The target is a Tse2 ADP-ribosyltransferase toxin domain-containing protein from Cyanobacteriota.

Target sequence: MKKTPVDLYRRGSANSPKMDNVRPNKDVAVYENNDELWVMETVGGESPGGISTFSKLGKGKNWWKLDANTEIPVEVELINDHSYHWLWKPRHNMPLSKYKAALTSIANSFKKVS

Starting minibinder sequence: QTPAEQLAILQQVYRSLEAQLRQLIAAYQAGGSTDDGADKFFALNPEAFRKLARQFRRQLRRLRREIRRLQQ

The predicted pose of the binder on its target:
Amino acid sequence: MKKTPVDLYRRGSANSPKMDNVRPNKDVAVYENNDELWVMETVGGESPGGISTFSKLGKGKNWWKLDANTEIPVEVELINDHSYHWLWKPRHNMPLSKYKAALTSIANSFKKVS
Amino acid sequence: QTPAEQLAILQQVYRSLEAQLRQLIAAYQAGGSTDDGADKFFALNPEAFRKLARQFRRQLRRLRREIRRLQQ
């Protein structure tokens, strides 16, 4: 079972780290399949390769922290694609709703720190 | 998935990412704004934006290579 190797931060709202706020073709590549959006796994894990988190805390309000050693959902892989930028990459093509559900499950482990 | 279905998926994604890249570049050149932490990070950091654009271009090149492979 894979776990997060470092503390990760994401700016969200007052009430959520917005891990499930997935923007098609901005956060992750998508395509239509039978009137449903699917996420496509991209080779290399580079942008747009998944929802972003950072291993450094940013400025301003509404930052959320996920402690290191948190279990990573089986649907995704955590990739450090450059510097302090970390992507939550889909491991395979799947419905967008399934990808969002996996990210929602990890969102419950984030705690607001600013 | 058949090879024909795989090809259709890749072509759709290629066109969509190409369009998204053009929009990102245009927004950046116009001094774009963002309310998202990730977007704000890239918008306020020219080096990070250039890395983002390079990553999109690498993804487009990878998609084009795979599309060509499936068309052989």

All structures and binding outcomes here are computed predictions, not measurements.

The first variant mutates binder Ile9 to Phe and Arg58 to Gln, and predicted binding is greatly reduced. In the starting design, Ile9 rests against target Tyr31 and Arg58 forms a salt bridge with target Glu46. The variant has no reliable pose; crowding by the ring or loss of the charge could be responsible.

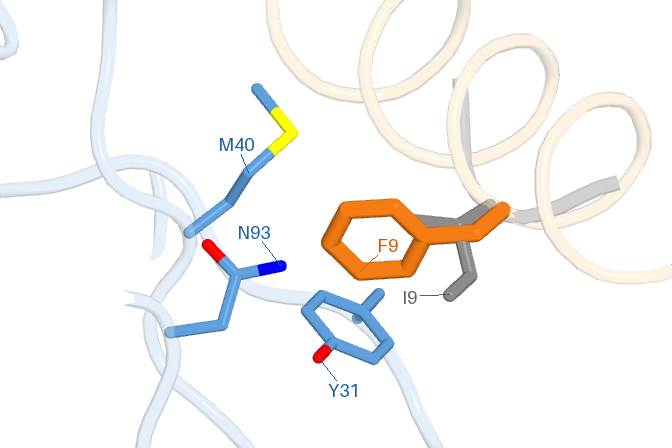
Ile9 to Phe near target Tyr31 and Met40, with the old side chain gray, the new one orange and target residues blue. In every panel, a dashed line is a polar contact in that particular model; the text goes by what most predictions agree on, which may be fewer bonds.

With Gln20 to Asp and Phe41 to Ser, predicted affinity falls steeply. Gln20 originally lies against target Asn25 and Lys26, and Phe41 against target Phe54 and Tyr84. Serine cannot supply that aromatic packing, but the new pose is uncertain and neither mutation is isolated.

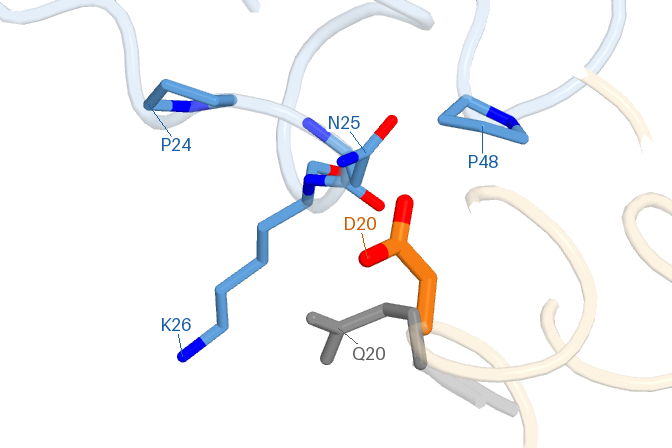
Gln20 to Asp, with target Asn25 and Lys26.

Arg62 to His is computed to be strongly unfavorable. The arginine touches target Val43, hydrogen-bonds to its backbone and pairs with target Glu46. Histidine, shorter and mostly uncharged, probably cannot do the same, although its placement is unresolved.

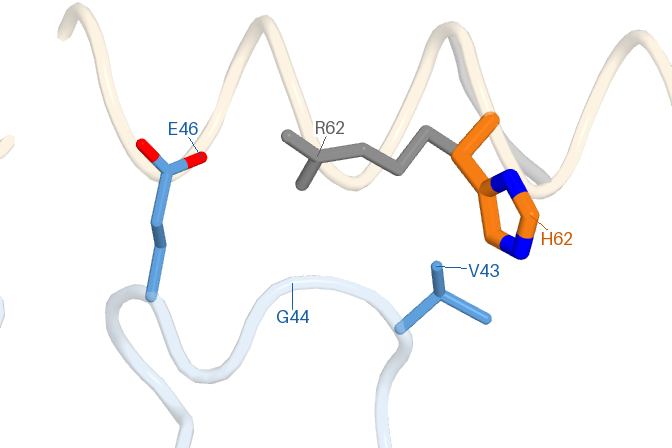
Arg62 to His, with target Val43, Gly44 and Glu46.

The Gln20 to Tyr variant is predicted to bind worse. Tyrosine keeps the contact with target Lys26 but not target Asn25, which binder Ser16 now meets, and binder Leu17 leaves target Ala29. A rigid ring may fit this loop less well than a flexible chain.

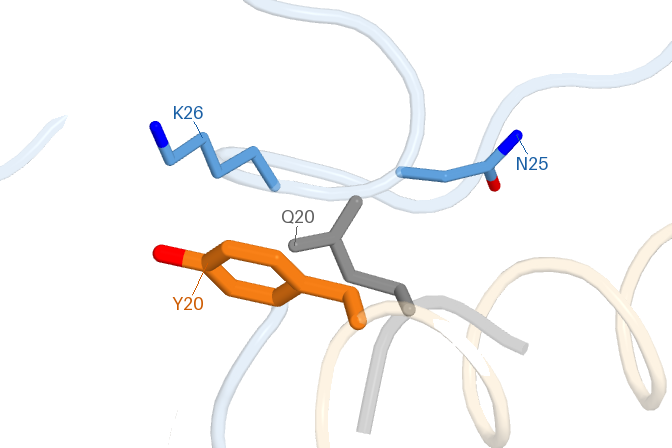
Gln20 to Tyr, with target Asn25 and Lys26.

Combining Gln12 to Trp with Asp39 to Gln gives much lower predicted affinity. Gln12 touches target Tyr31 and hydrogen-bonds to the backbone of target Glu32, while Asp39 forms salt bridges with target Arg23 and Lys26. Added bulk or lost charge could explain why no dependable pose emerges.

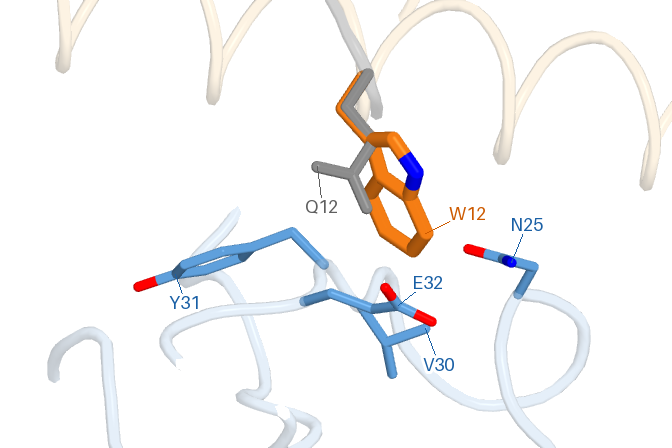
Gln12 to Trp, with target Tyr31 and Glu32.

For Ser16 to His with Gln55 to Asn, predicted binding is sharply reduced. Ser16 only grazes target Asn25, whereas Gln55 lies against target Glu46 and Ser47 and hydrogen-bonds to target Ser47 and Asp81. The shorter amide may not reach these partners, but the new contacts are uncertain.

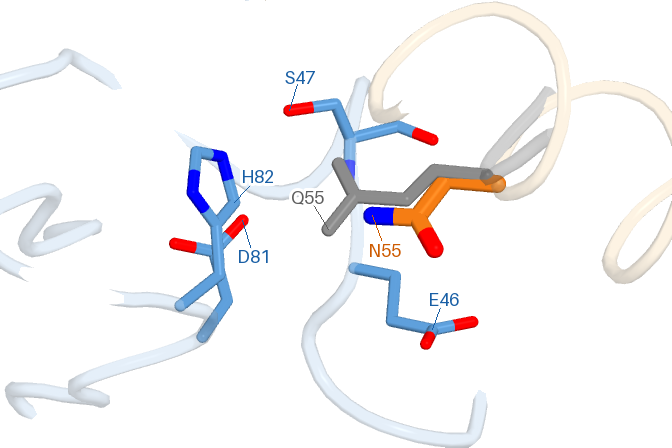
Gln55 to Asn, with target Glu46, Ser47 and Asp81.

Val13 to Leu with Leu17 to Thr is predicted to bind far worse. Val13 sits against target Tyr31 and Met40, and Leu17 against target Asn25, Ala29 and Pro48. Enlarging one side chain while shrinking the other plausibly spoils the first helix's fit, though the variant cannot be placed reliably.

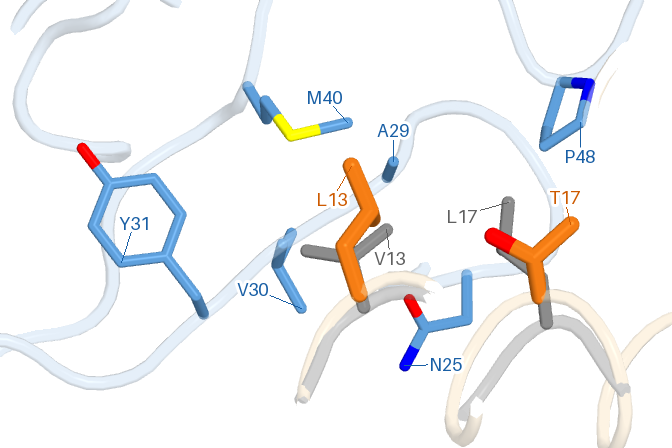
Val13 to Leu and Leu17 to Thr, with target Ala29, Tyr31, Met40 and Pro48.

Leu17 to Gln with Phe56 to Tyr lowers predicted affinity greatly. Both original residues touch target Pro48, and Phe56 also meets target Ser47. Polar groups may be poorly tolerated around the nonpolar proline ring, but there is no trustworthy pose to confirm this.

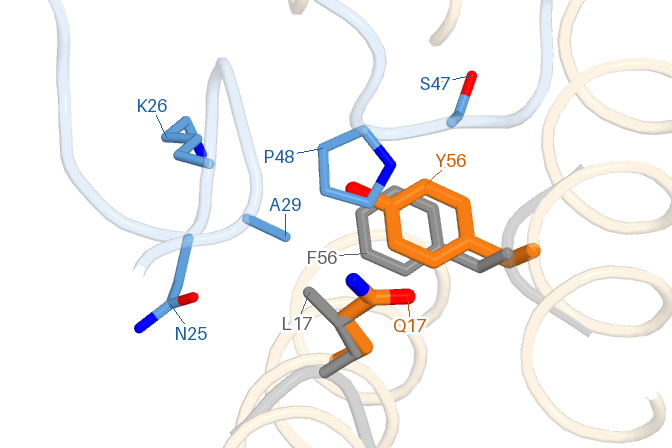
Leu17 to Gln and Phe56 to Tyr, with target Ala29, Ser47 and Pro48.

Pairing Ser16 to Leu with Arg62 to Val is computed to be highly unfavorable. The pose is unresolved, but valine cannot replace the arginine's hydrogen bond to target Val43 or its salt bridge to target Glu46. This agrees with the histidine result, although binder Leu16 may also contribute.

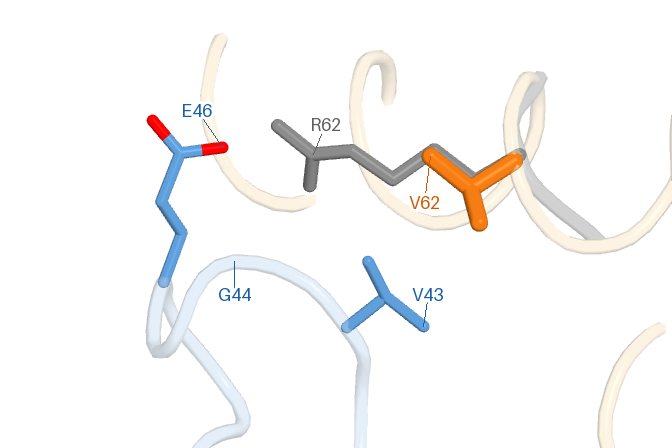
Arg62 to Val, with target Val43, Gly44 and Glu46.

After Leu63 to Val, predicted affinity is far lower. Leu63 only brushes target Met40, so its contacts explain neither the drop nor the lack of a reliable pose.

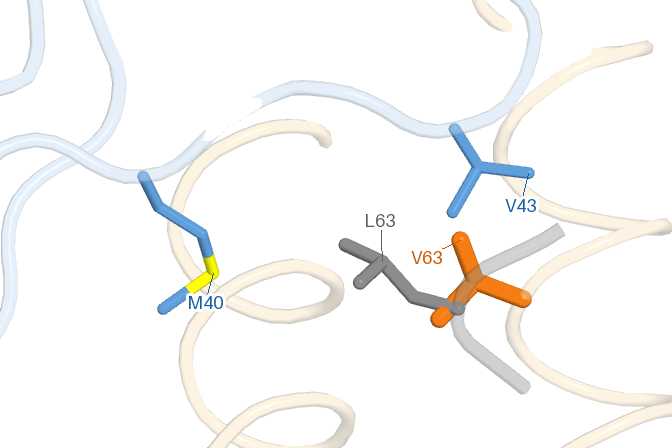
Leu63 to Val, with target Met40 and Val43.

Gln55 to Asn alone greatly reduces predicted binding, so it is damaging even without the Ser16 mutation. The pose is again uncertain. Asparagine keeps the amide but is one carbon shorter, which suggests that reach toward the target surface around Glu46 and Ser47 matters.

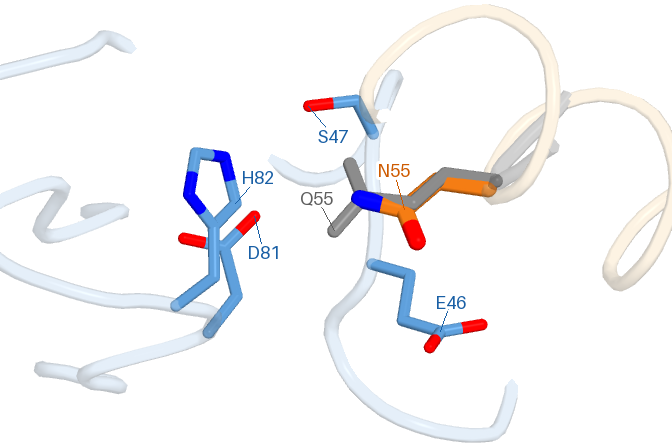
Gln55 to Asn, with target Glu46, Ser47, Asp81 and His82.

A variant carrying Leu17 to Gln and Ala53 to Val is predicted to bind much worse, with no dependable pose. Ala53 has no persistent target contact, so suspicion falls on making Leu17 polar beside target Ala29 and Pro48, although that mutation is not isolated. The starting design remains the best design so far.

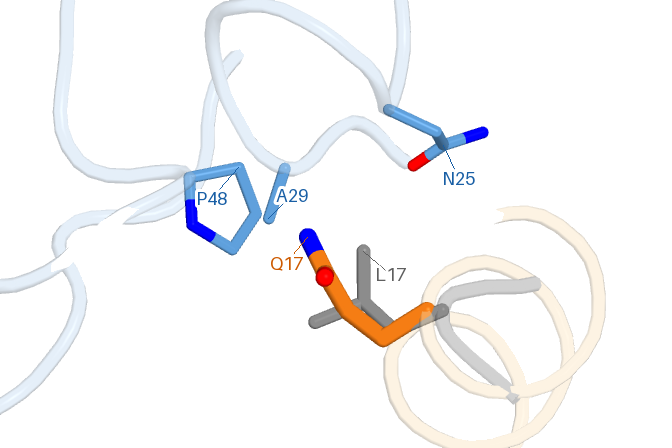
Leu17 to Gln, with target Asn25, Ala29 and Pro48.

With Gly37 to Glu and Gln55 to Met, predicted affinity rises greatly. Where Gly37 scarcely reaches target Arg11, Glu37 forms a salt bridge with it and also lies against target Phe54 and Trp63. Met55 gives up the glutamine's hydrogen bonds, but its similarly long chain rests on target Glu46 and Pro48.

The pose shifts as well. Binder Ser16 now touches target Ala29 and hydrogen-bonds to target Asn25 and the backbone of target Val30. Binder Leu17 loses target Asn25 and Pro48, and binder Asp39 loses target Arg23. The new charge pair and packing probably outweigh the losses, but neither mutation can be credited alone. Both are carried forward in the new best design so far.

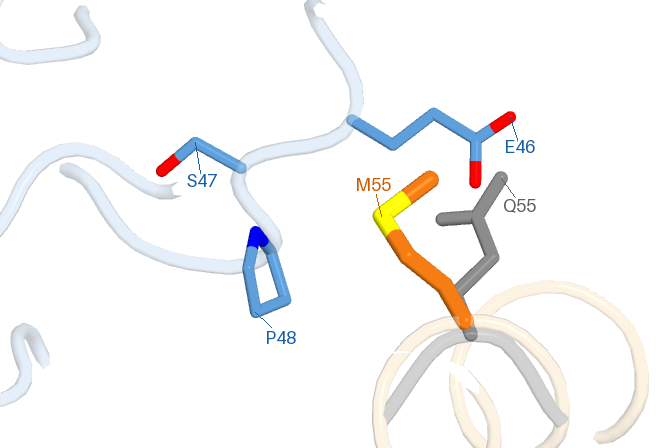
Gln55 to Met, with target Glu46, Ser47 and Pro48.

On this background, Ala8 to Arg is computed to be very unfavorable. Alanine makes no lasting contact, whereas arginine hydrogen-bonds to the backbone of target Glu32. Elsewhere, binder Leu63 gains target Val43, binder Gln59 leaves target Thr42, and binder Gln20 loses its backbone hydrogen bond with target Asn25. These modest exchanges do not clearly explain so large a fall.

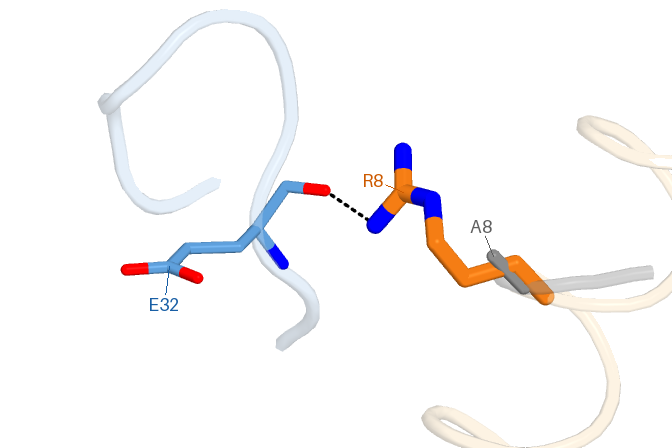
Ala8 to Arg, with target Glu32.

Mutating Glu37 to Trp makes predicted affinity far lower. Tryptophan keeps none of the contacts with target Arg11, Phe54 and Trp63, and the binder adopts a different pose. Despite its aromatic residues, this patch seems to prefer a flexible acid that can pair with the arginine.

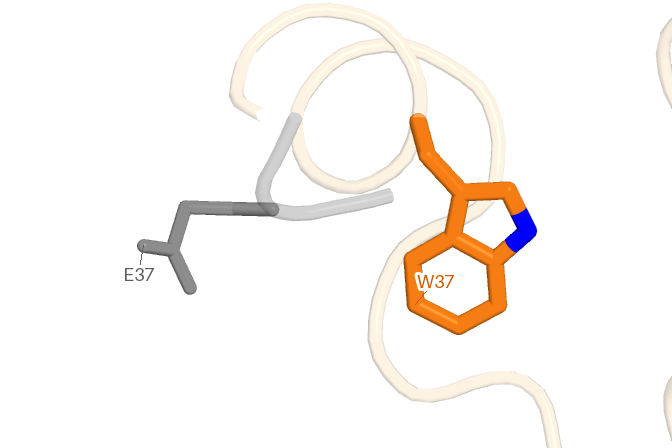
Glu37 to Trp, with no target residue drawn.

With Asp36 to Trp and Phe41 to Gln, predicted binding is greatly reduced. Asp36 pairs with target Arg23 in the best design so far, and Phe41 nestles among target Phe54, His82, Ser83, Tyr84 and His85. Neither replacement holds a contact. In the shifted pose, binder Arg58 gains packing against target Glu46, but binder Gln12 and Val13 leave target Tyr31, and Gln12 loses its bond to target Glu32. Either mutation may remove an anchor.

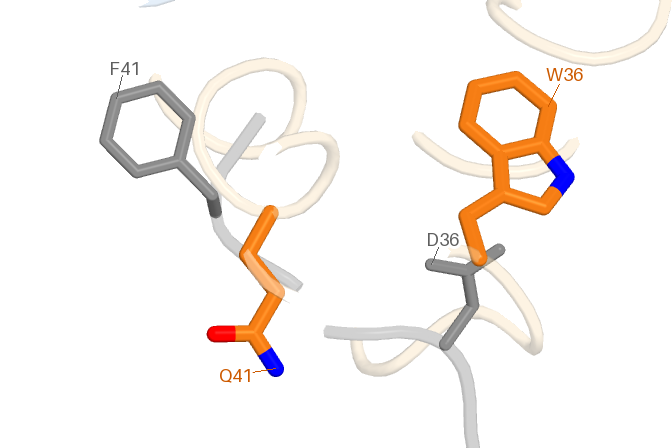
Phe41 to Gln and Asp36 to Trp, with no target residue drawn.

Asp39 to Gln on its own is predicted to bind far worse. The salt bridge to target Lys26 disappears, glutamine finds no steady partner, and the binder sits differently. The negative charge probably helps position the second helix.

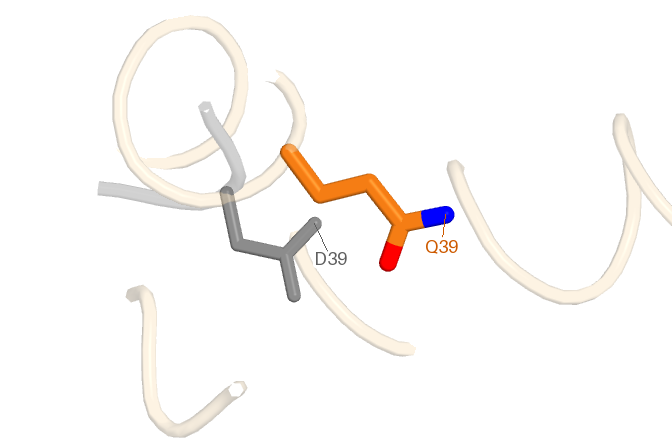
Asp39 to Gln, with no target residue drawn.

Ala19 to Ser leaves predicted binding essentially unchanged and is not kept. Alanine just reaches target Asn25, while serine hydrogen-bonds to its backbone. That bond may only repay the cost of taking the hydroxyl out of water.

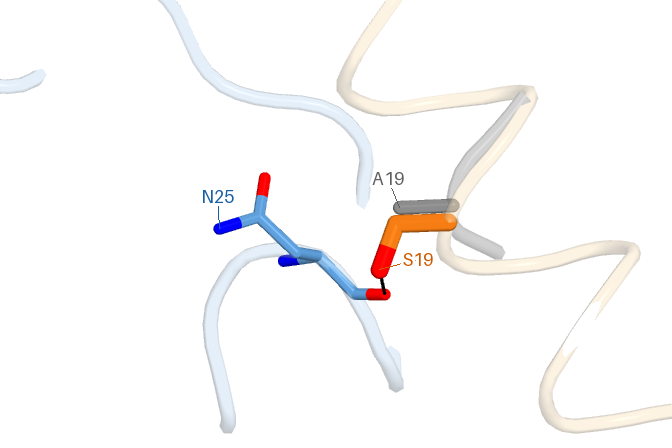
Ala19 to Ser, with target Asn25.

With Gln20 to Met, predicted binding is improved, and the mutation is kept. Methionine gives up the glutamine's hydrogen bonds to the backbones of target Lys26, Asp27 and Ala29. It retains the backbone-to-backbone bond with target Asn25 and the packing against target Asn25, Lys26 and Val28, and extends that packing to target Ala29. Binder Gln59 loses contact with target Thr42. A flexible nonpolar chain may follow this loop better than tyrosine does, although the two are tested on different backgrounds.

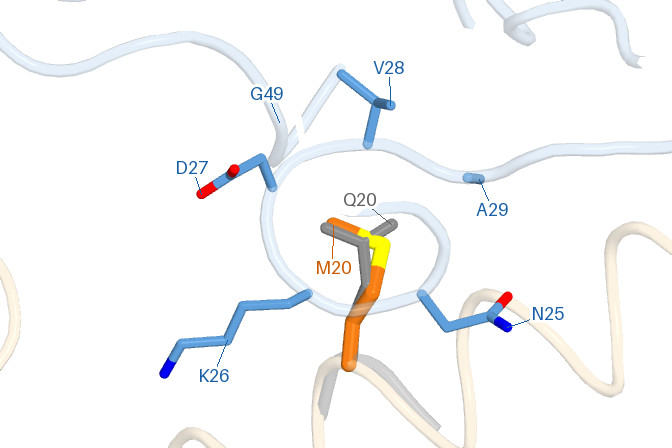
Gln20 to Met, with target Asn25, Lys26, Asp27, Val28 and Ala29.

The best design overall carries Gln20 to Met, Gly37 to Glu and Gln55 to Met. It is predicted to bind far better than the start, and its interface is modelled with confidence.

Final sequence: QTPAEQLAILQQVYRSLEAMLRQLIAAYQAGGSTDDEADKFFALNPEAFRKLARMFRRQLRRLRREIRRLQQ

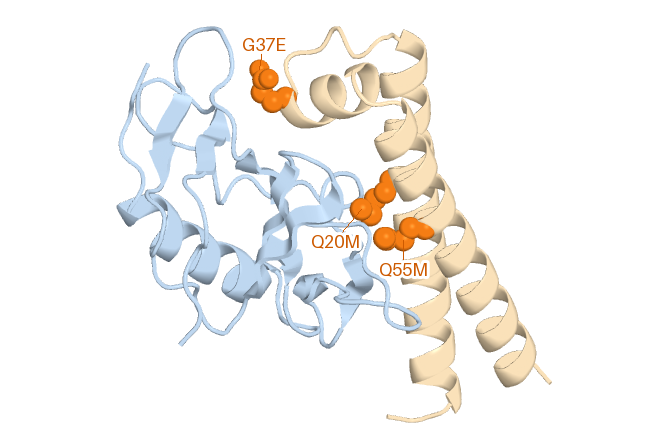
The final complex, with the target pale blue, the binder pale orange and the side chains that differ from the start as orange spheres.

The predictions favor a binder with acidic residues at positions 36, 37 and 39, facing target Arg23, Arg11 and Lys26 respectively; single mutations support the latter two. Nearby, an aromatic ring at 41 appears to suit the target patch around Phe54, Tyr84 and His85. Long, flexible side chains are favored at 20, against the target loop from Asn25 to Ala29, and at 55, beside target Glu46 and Pro48, with methionine at both in the best design. Arginine at 62 and leucine at 63, next to target Gly44 and Val43 respectively, are worth retaining. Paired mutations suggest, less firmly, keeping binder Ile9, Gln12 and Val13 on target Tyr31, and nonpolar residues at 17 and 56 around target Pro48.

The predictions disfavor removing the charge at binder positions 37, 39 or 62, shortening 55 or 63, placing large rings at 20 or 37, and introducing arginine at 8. An extra hydrogen bond at the edge of the interface, as at 8 or 19, does not by itself raise predicted affinity.